Interviewer: The target is a phage head completion protein from Eubacteriales, possibly just one domain of it: MYIINPGEFKHRFELQELKIGIDVDNIPTKQLTTILMAKCRVRNNVASNKELDNGERTAITKIITARYPKHLVDFDVEDANRYKVLYNNKTYEVISMSNIREENKYLQINIGVTE

The starting antibody Fv, with heavy and light chains each numbered sequentially, is: VH: EVQLVESGGGLIQPGGSLRLSCVVSGFTISNQFMSWIRQAPGKGLEWVSVIFTVGDAFYADSVKGRFTISRDSSQNTLYLQMNSLRAEDTAVYYCARLRFYFDAWGQGTLVTVSS VL: DIQMTQSPSPLSASVGDRVTITCQASQDIGDDLNWYQQKPGKAPKLLIHDASSLQAGVPSRFSGSGSGTDFTFTISSLQPEDIATYYCQQFDWEQTTFGGGTKVEIK

Folding the sequences together gives this model.
């Protein structure tokens, strides 16, 4: 049985979304905007290559486990393309997410880079 | 250089309303979680409210329904609208940036609620 | 809501003394606990984050330890400039809670 121990959540990450903002010249622009700051467990993953529809290749390099963000009103676990992860000052693509066991308690986030 | 400057404090009667402002420089508030913390004279720190990058807001139970946190991203300014003020709302009000902890604070503005 | 109980308050000590302040959470908060210093008439200043990590520029005489519900803040050798009130703070991005504070005085 898989048991999640939140005491292992020692790493910081930010969940980000591309949203309309206003830059220094008051011009509306899309900006990566942090929507959640949380602690997580991070596991390295054996890289696997996934080719996107546009010919890009994306590999899962890290697996994040965190508390499910049930207080975020507009969060959609099924829509990975809305999000990115900032971890150790590097922005990662969100490849997929899952609500672990559909319990609304823990979230798994598979992240990687596009080659 | 990061600076946060609060203003709008003063003397107000019970039941009155007041709006506090916090002008921020050195970072863009639309990309940050921003918070109000208050301190009654001779007392400890009490968290009041937080606003997310997309305008979701959370409040301490003691102010819920009476206070509203908001911002104007074009002016890089955080606000606290305080309605139905009570004597126990008398405090110095600080604005602060929340990055897993409060890493930048203003110097505060005094609100006195007294007949 | 999580309640934070901080002790002692107040505390008097001599220069050079080891000073210990404790903070207890009403439930397990892992290491999501921070310590702040507030000098009279000034805004609070972060000293320690995540229970034990010193903020940049903070003297090494300050330290923190603990996890779960019991946390300790220590000044290894009290200096005159350490006269202040010290607060623990539980981090939760939806709602956060401060301890009641410990005023440290030189006797």
């Amino acid at each position: 049985m898989y048991i999640i121990n939140p005491g292992e959540f020692k790493h910081r990450f930010e969940l980000q979304e591309l949203k309309i903002g206003i830059d220094v010249d008051n011009i509306p622009t899309k900006q990566l905007t942090t929507i959640l700051m949380a602690k997580c467990r991070v596991r390295n993953n054996v890289a696997s290559n996934k080719e996107l529809d546009n010919g890009e290749r994306t590999a899962i390099t890290k697996i994040i486990t965190a508390r499910y963000p049930k207080h975020l009103v507009d969060f959609d676990v099924e829509d990975a393309n809305r999000y990115k992860v900032l971890y150790n000052n590097k922005t990662y693509e969100v490849i997929s997410m899952s609500n672990i066991r559909e319990e609304n308690k823990y979230l798994q986030i598979n992240i990687g880079v596009t080659e | 250089e990061v600076q946060l400057v609060e203003s709008g404090g003063g003397l107000i009667q019970p039941g009155g309303s007041l709006r506090l402002s916090c002008v921020v420089s050195g970072f863009t508030i639309s990309n940050q979680f921003m918070s109000w913390i208050r301190q009654a004279p001779g007392k400890g720190l009490e968290w009041v409210s937080v606003i997310f990058t997309v305008g979701d807001a959370f409040y301490a139970d003691s102010v819920k329904g009476r206070f509203t946190i908001s911002r104007d991203s074009s002016q890089n300014t955080l606000y606290l609208q305080m309605n139905s003020l009570r004597a126990e709302d008398t405090a110095v009000y600080y604005c602060a940036r929340l990055r897993f902890y409060f890493d930048a604070w203003g110097q505060g503005t005094l609100v006195t609620v007294s007949s | 809501d999580i309640q934070m109980t901080q002790s002692p308050s107040p505390l008097s000590a001599s220069v050079g003394d080891r000073v210990t302040i404790t903070c207890q959470a009403s439930q397990d908060i892992g290491d999501d606990l921070n310590w702040y210093q507030q000098k009279p008439g000034k805004a609070p200043k972060l000293l320690i984050h995540d229970a034990s990590s010193l903020q940049a520029g903070v003297p090494s005489r300050f330290s923190g330890s603990g996890s779960g519900t019991d946390f300790t803040f220590t000044i290894s050798s009290l200096q005159p400039e350490d006269i202040a009130t010290y607060y623990c703070q539980q981090f939760d991005w939806e709602q956060t809670t401060f301890g009641g504070g410990t005023k440290v005085e030189i006797k």

Designer: Every structure and binding outcome here is computed rather than measured.

Interviewer: The first trial is heavy F100D, at a CDR-H3 phenylalanine resting against target Arg12, Met37 and Ala38. Does it reduce binding?

Designer: Yes, predicted binding falls, so the starting design stays as the working design. The variant can't be placed reliably on the target. A small, charged aspartate probably can't replace the ring's broad nonpolar contact.

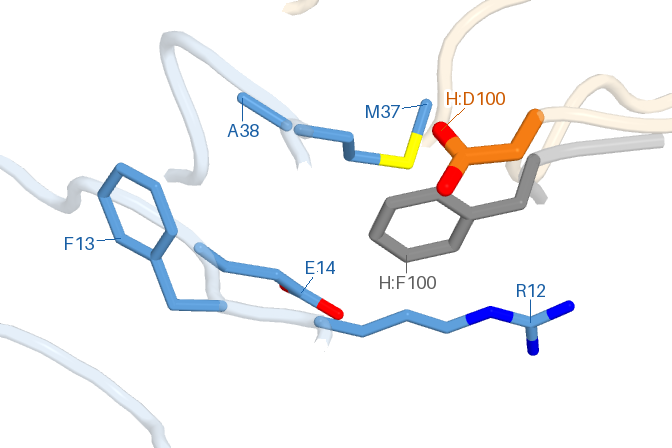
Heavy F100D laid onto the earlier pose near target Arg12, Met37 and Ala38, with the old side chain gray, the new one orange and target residues blue. The close-ups each come from a single predicted structure, whose polar contacts are dashed; a bond that most other predictions lack is treated as absent in the text.

Interviewer: In CDR-H2, heavy Asp56 only grazes target Val73. Is the D56Q variant a stronger binder?

Designer: Yes, it's predicted to be far stronger, and it becomes the working design. Glutamine lies against Val73 and hydrogen-bonds to the backbone of target His71 and Val73. Its extra length and its amide, which can donate hydrogen bonds, likely suit that loop.

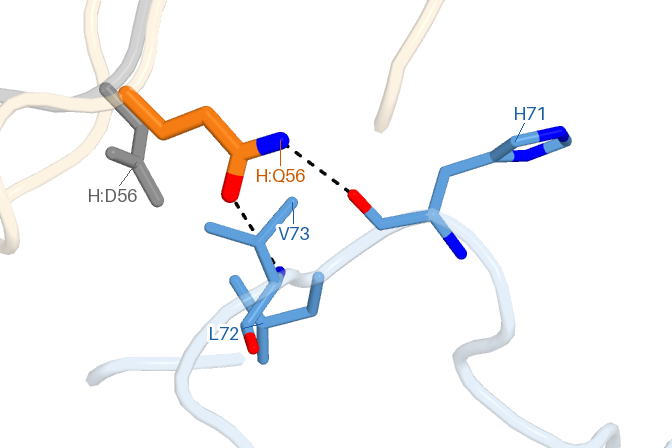
Heavy D56Q beside target His71, Leu72 and Val73.

Interviewer: Next is heavy F33Y + F58I + L98F + light E94Y. On the target, Phe33 touches Ile35 and Met37, Leu98 brushes Met37, and Phe58 and Glu94 meet His71. Is binding lost?

Designer: Yes, modelled binding declines sharply. Tyr33 keeps Met37 but loses Ile35, Ile58 leaves His71, Tyr94 only skims it, and Phe98 adds nothing. Thinner packing may be responsible, but no single swap can be blamed.

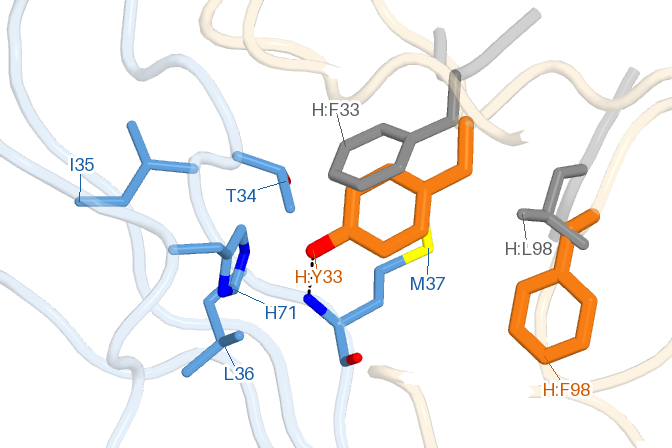
Heavy F33Y and L98F with target Thr34 through Met37 and His71.

Interviewer: Heavy Gln56 bonds to the backbone of target His71 and Val73. Does Q56N reduce binding?

Designer: Yes, by a large predicted margin. Asparagine keeps the His71 bond but loses Val73, and heavy Phe52 comes off target Leu72. The same amide on a side chain one carbon shorter apparently can't span the loop.

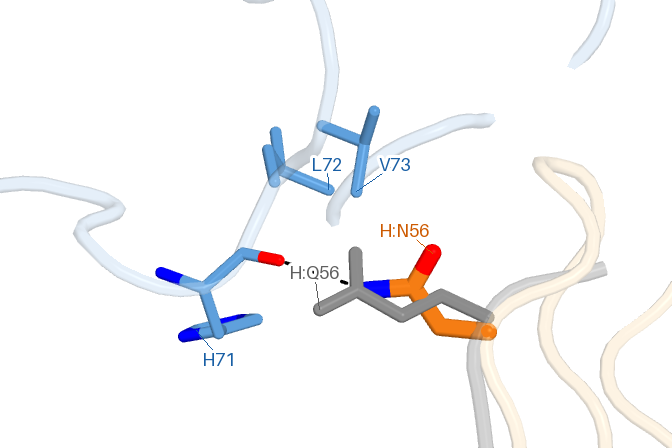
Heavy Q56N next to target His71, Leu72 and Val73.

Interviewer: Light Phe91, in CDR-L3, makes only glancing contact with target Met37. Is the F91W variant stronger than the working design?

Designer: No, it's predicted to be equivalent, and we keep phenylalanine. Tryptophan makes the same faint contact, so the larger ring seems to find nothing more to hold.

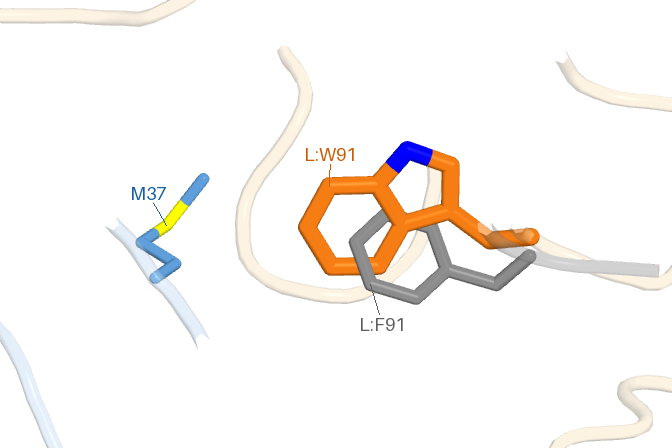
Light F91W near target Met37.

Interviewer: Now take heavy F33Y + light D31I. Phe33 sits against target Ile35 and Met37, while Asp31 forms a salt bridge with target Lys39. Is binding lost?

Designer: Yes, it declines steeply in the prediction, with no dependable placement on the target. Isoleucine can't form a salt bridge, and tyrosine's hydroxyl may be unwelcome by nonpolar residues, but this trial can't separate those effects.

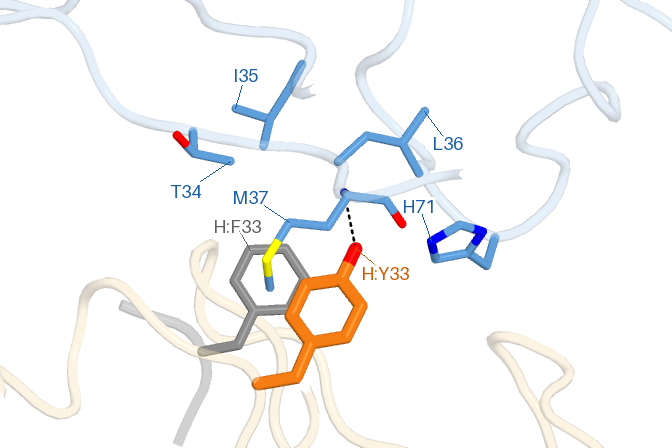
Heavy F33Y with target Thr34 through Met37 and His71.

Interviewer: Does light D31L alone, at that same partner of target Lys39, reduce binding?

Designer: Yes, computed binding is weaker. Leucine settles against target Lys10 instead, and that contact evidently doesn't repay the lost charge pairing.

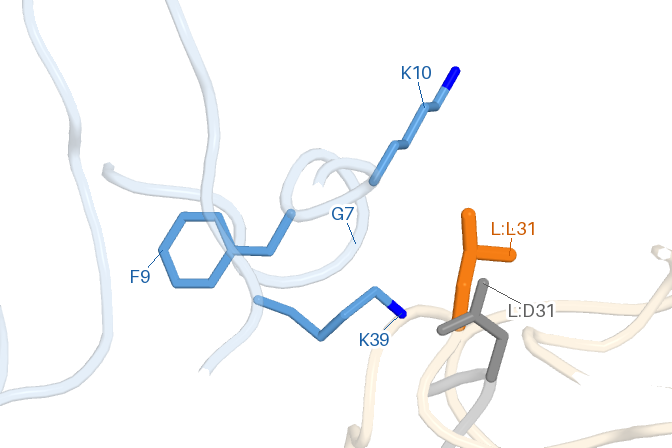
Light D31L among target Gly7, Phe9, Lys10 and Lys39.

Interviewer: Heavy Tyr101 leans on target Arg12, and light Trp93 on target Leu36 and Pro69. Is heavy Y101E + light W93E a stronger binder?

Designer: Yes, it's predicted to be stronger, and both swaps enter the working design. Glu101 forms a salt bridge with Arg12. Glu93 keeps Leu36, touches target His71, and hydrogen-bonds to that histidine and the backbone of target Met37. These polar partners plausibly suit carboxylates better than rings, though the swaps share the credit.

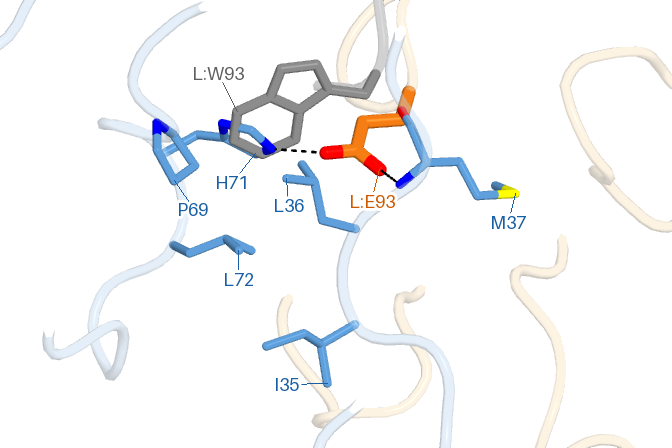
Light W93E with target Leu36, Met37, Pro69 and His71.

Interviewer: Then comes heavy Q56D + E101Y + light S53N + E93Q. Gln56 holds the target's His71 loop, Glu101 pairs with Arg12, and Glu93 bonds to Met37 and His71. Ser53 has no stable contact. Does this reduce binding?

Designer: Yes, the predicted drop is large. Asp56 hardly reaches the loop, Tyr101 gives up the salt bridge, Gln93 still packs but loses its hydrogen bonds, and Asn53 stays clear. Undoing the favorable glutamine at heavy 56 probably accounts for part of it.

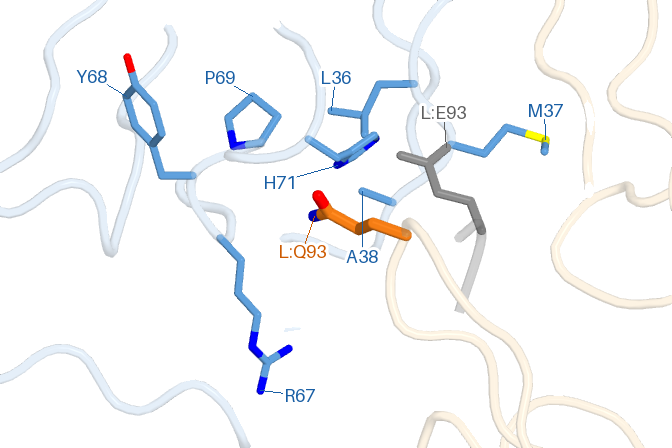
Light E93Q with target Leu36, Met37, Ala38 and His71.

Interviewer: With both glutamates in place, heavy Gln56 still bonds to target His71 and Val73. Is the Q56N variant stronger in this setting?

Designer: No, it's modelled as weaker, though less drastically than before. Asparagine again keeps His71 and misses Val73. Neighboring contacts rearrange, but apparently can't make up for the shorter reach.

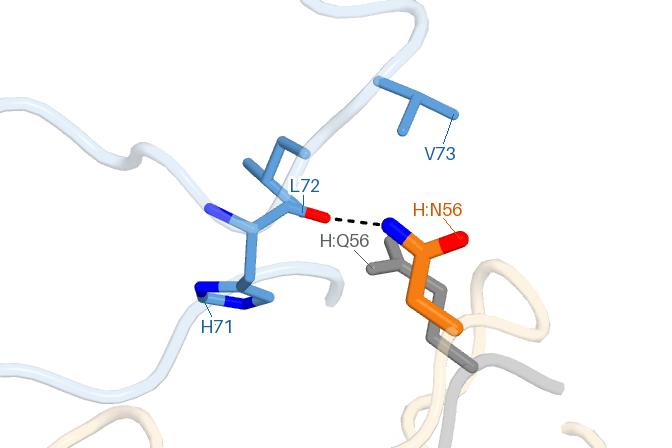
Heavy Q56N beside target His71, Leu72 and Val73.

Interviewer: Light Ser53, in CDR-L2, has no lasting contact with the target. Is binding lost with S53T?

Designer: No, it's expected to be preserved, and serine stays. Threonine doesn't engage the target either, which likely explains the indifference.

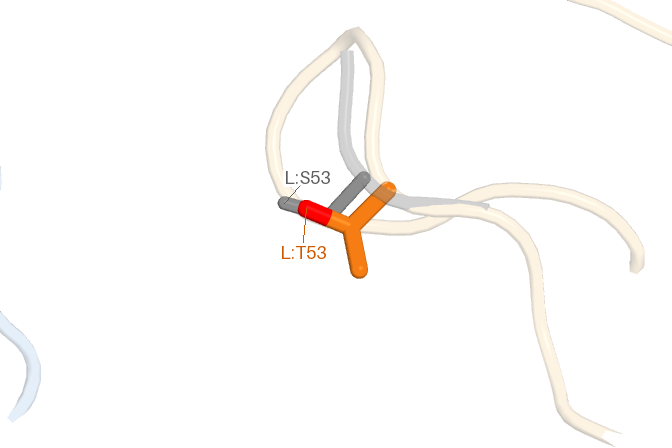
Light S53T, with no target residue close enough to be drawn.

Interviewer: Heavy Phe100 now covers target Arg12, Glu14, Met37 and Ala38. Does F100W reduce binding?

Designer: No, predicted binding holds, but the swap isn't carried forward. Tryptophan keeps those contacts, adds target Phe13 and hydrogen-bonds to Glu14, while light Glu93 loses its packing against target His71. The gains and loss may cancel. Either ring seems to supply the surface that aspartate lacks.

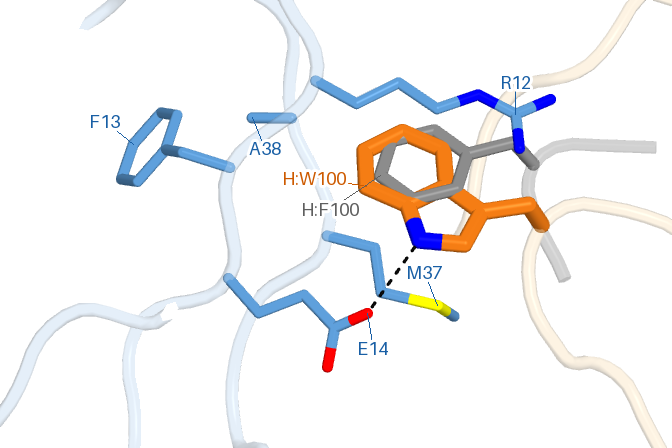
Heavy F100W against target Arg12, Phe13, Glu14, Met37 and Ala38.

Interviewer: Consider heavy V54R + Q56N + R99D + F100W. On the target, Val54 touches Ile35, Gln56 holds the His71 loop, Arg99 pairs with Glu14, and Phe100 covers the patch around Met37. Is this variant stronger?

Designer: No, it's predicted to be far weaker. Arg54 gains a salt bridge to target Glu17, though near target Arg82, and Trp100 behaves as before. Asn56 loses Val73, and Asp99 puts negative charge beside Glu14. That repulsion and the already unfavorable asparagine are the likeliest causes.

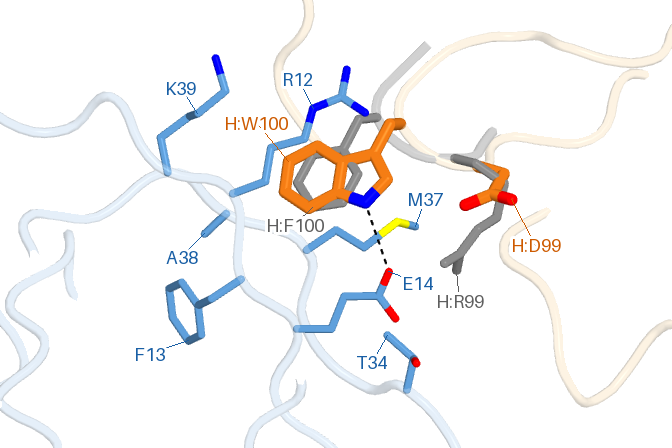
Heavy F100W and R99D with target Arg12, Glu14, Met37 and Lys39.

Interviewer: What about heavy F33S + E101D + light D32G + D50S? Phe33 lies along target Thr34, Ile35 and Met37. Glu101 pairs with target Arg12, Asp32 with Lys39, and Asp50 with both. Is binding lost?

Designer: Yes, computed binding falls heavily, and the antibody shifts on the target. Ser33 scarcely meets Met37, Asp101 loses steady contact, Gly32 only brushes Arg12, and Ser50 makes just a hydrogen bond to it. Stripping out both ring packing and salt bridges probably unseats the interface.

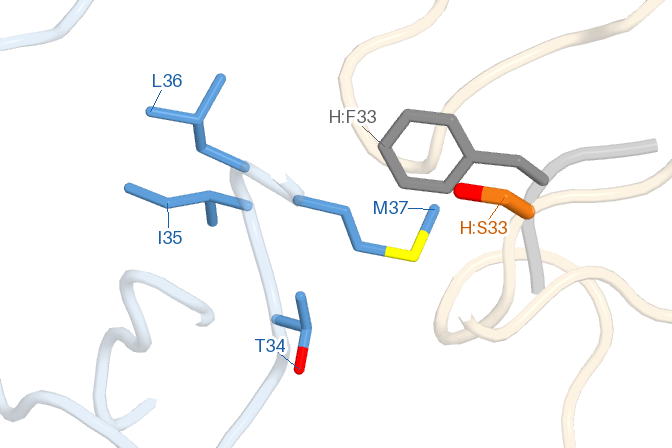
Heavy F33S beside target Thr34, Ile35, Leu36 and Met37.

Interviewer: Now heavy I29V + V54R + light E94T + T96S. Val54 contacts target Ile35 and Glu94 contacts target His71, while Ile29 and Thr96 have no regular partner. Does this reduce binding?

Designer: No, it increases predicted binding, and all these swaps join the working design. Arg54 keeps Ile35, pairs with target Glu17, and hydrogen-bonds to target Tyr83 and the Asp74 backbone. Thr94 keeps His71, while Val29 and Ser96 stay clear. The backbones of heavy Ser30 and Thr53 also bond to target Lys19.

Arginine's long reach and charged tip make it the likeliest contributor, but it's never tested alone. The gain comes despite like charges, with Arg54 near target Arg82 and heavy Arg71 near Lys19.

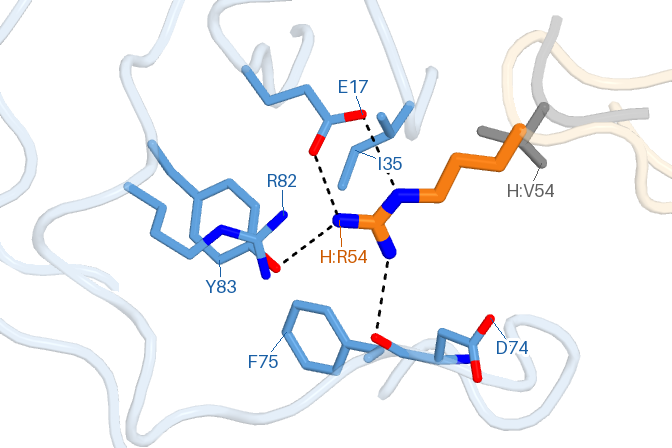
Heavy V54R among target Glu17, Ile35, Asp74, Arg82 and Tyr83.

Interviewer: Heavy Ser30, in CDR-H1, bonds to target Lys19 through its backbone. Is the S30E variant stronger?

Designer: No, the prediction is about equivalent, so serine stays. Glutamate keeps the backbone bond and adds a salt bridge to Lys19. The contacts don't explain why that brings no gain.

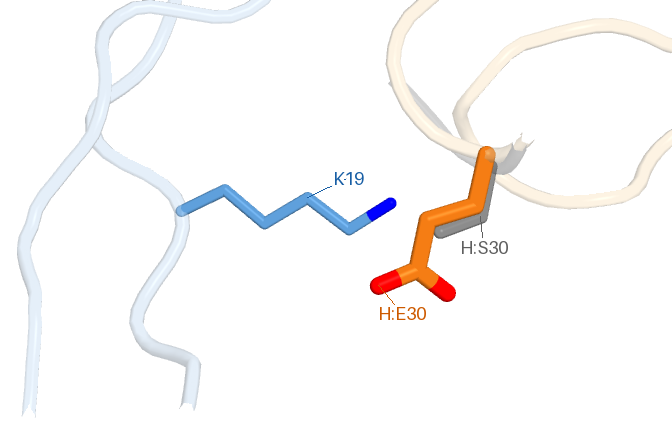
Heavy S30E next to target Lys19.

Interviewer: Which design comes out best overall?

Designer: The one carrying heavy I29V + V54R + D56Q + Y101E + light W93E + E94T + T96S. It's predicted to bind far better than the start, with a confidently modelled interface.

Its sequence is: VH: EVQLVESGGGLIQPGGSLRLSCVVSGFTVSNQFMSWIRQAPGKGLEWVSVIFTRGQAFYADSVKGRFTISRDSSQNTLYLQMNSLRAEDTAVYYCARLRFEFDAWGQGTLVTVSS VL: DIQMTQSPSPLSASVGDRVTITCQASQDIGDDLNWYQQKPGKAPKLLIHDASSLQAGVPSRFSGSGSGTDFTFTISSLQPEDIATYYCQQFDETQSTFGGGTKVEIK

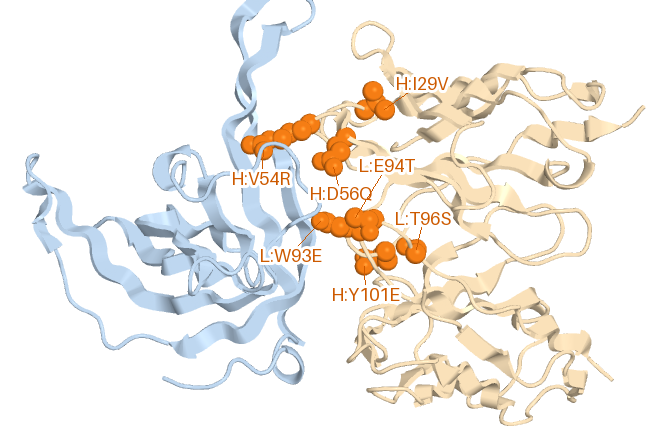
The final complex, with the target pale blue, the binder pale orange and side chains that differ from the start as orange spheres.

Interviewer: So what does this target want from a binder?

Designer: The clearest preference in the predictions is glutamine at heavy 56, long enough to bond along the backbone of the target's His71 to Val73 loop. They also favor an aromatic ring at heavy 100, over target Met37 and Ala38, and acidic residues facing target Arg12 and Lys39: aspartate at light 31, 32 and 50, and glutamate at heavy 101.

From combined swaps, and so less certainly, they favor phenylalanine at heavy 33 against target Ile35 and Met37 and at heavy 58 against target His71. The same goes for glutamate at light 93, between Met37 and His71, and arginine at heavy 54 and 99, facing target Glu17 and Glu14. Only light 31 among the acidic positions is tested alone.

They argue against shortening heavy 56, putting aspartate at heavy 100, trading away the salt bridges to Arg12 and Lys39, or placing an acid beside Glu14. Extra contacts alone don't assure a predicted gain, as tryptophan at heavy 100 and glutamate at heavy 30 show.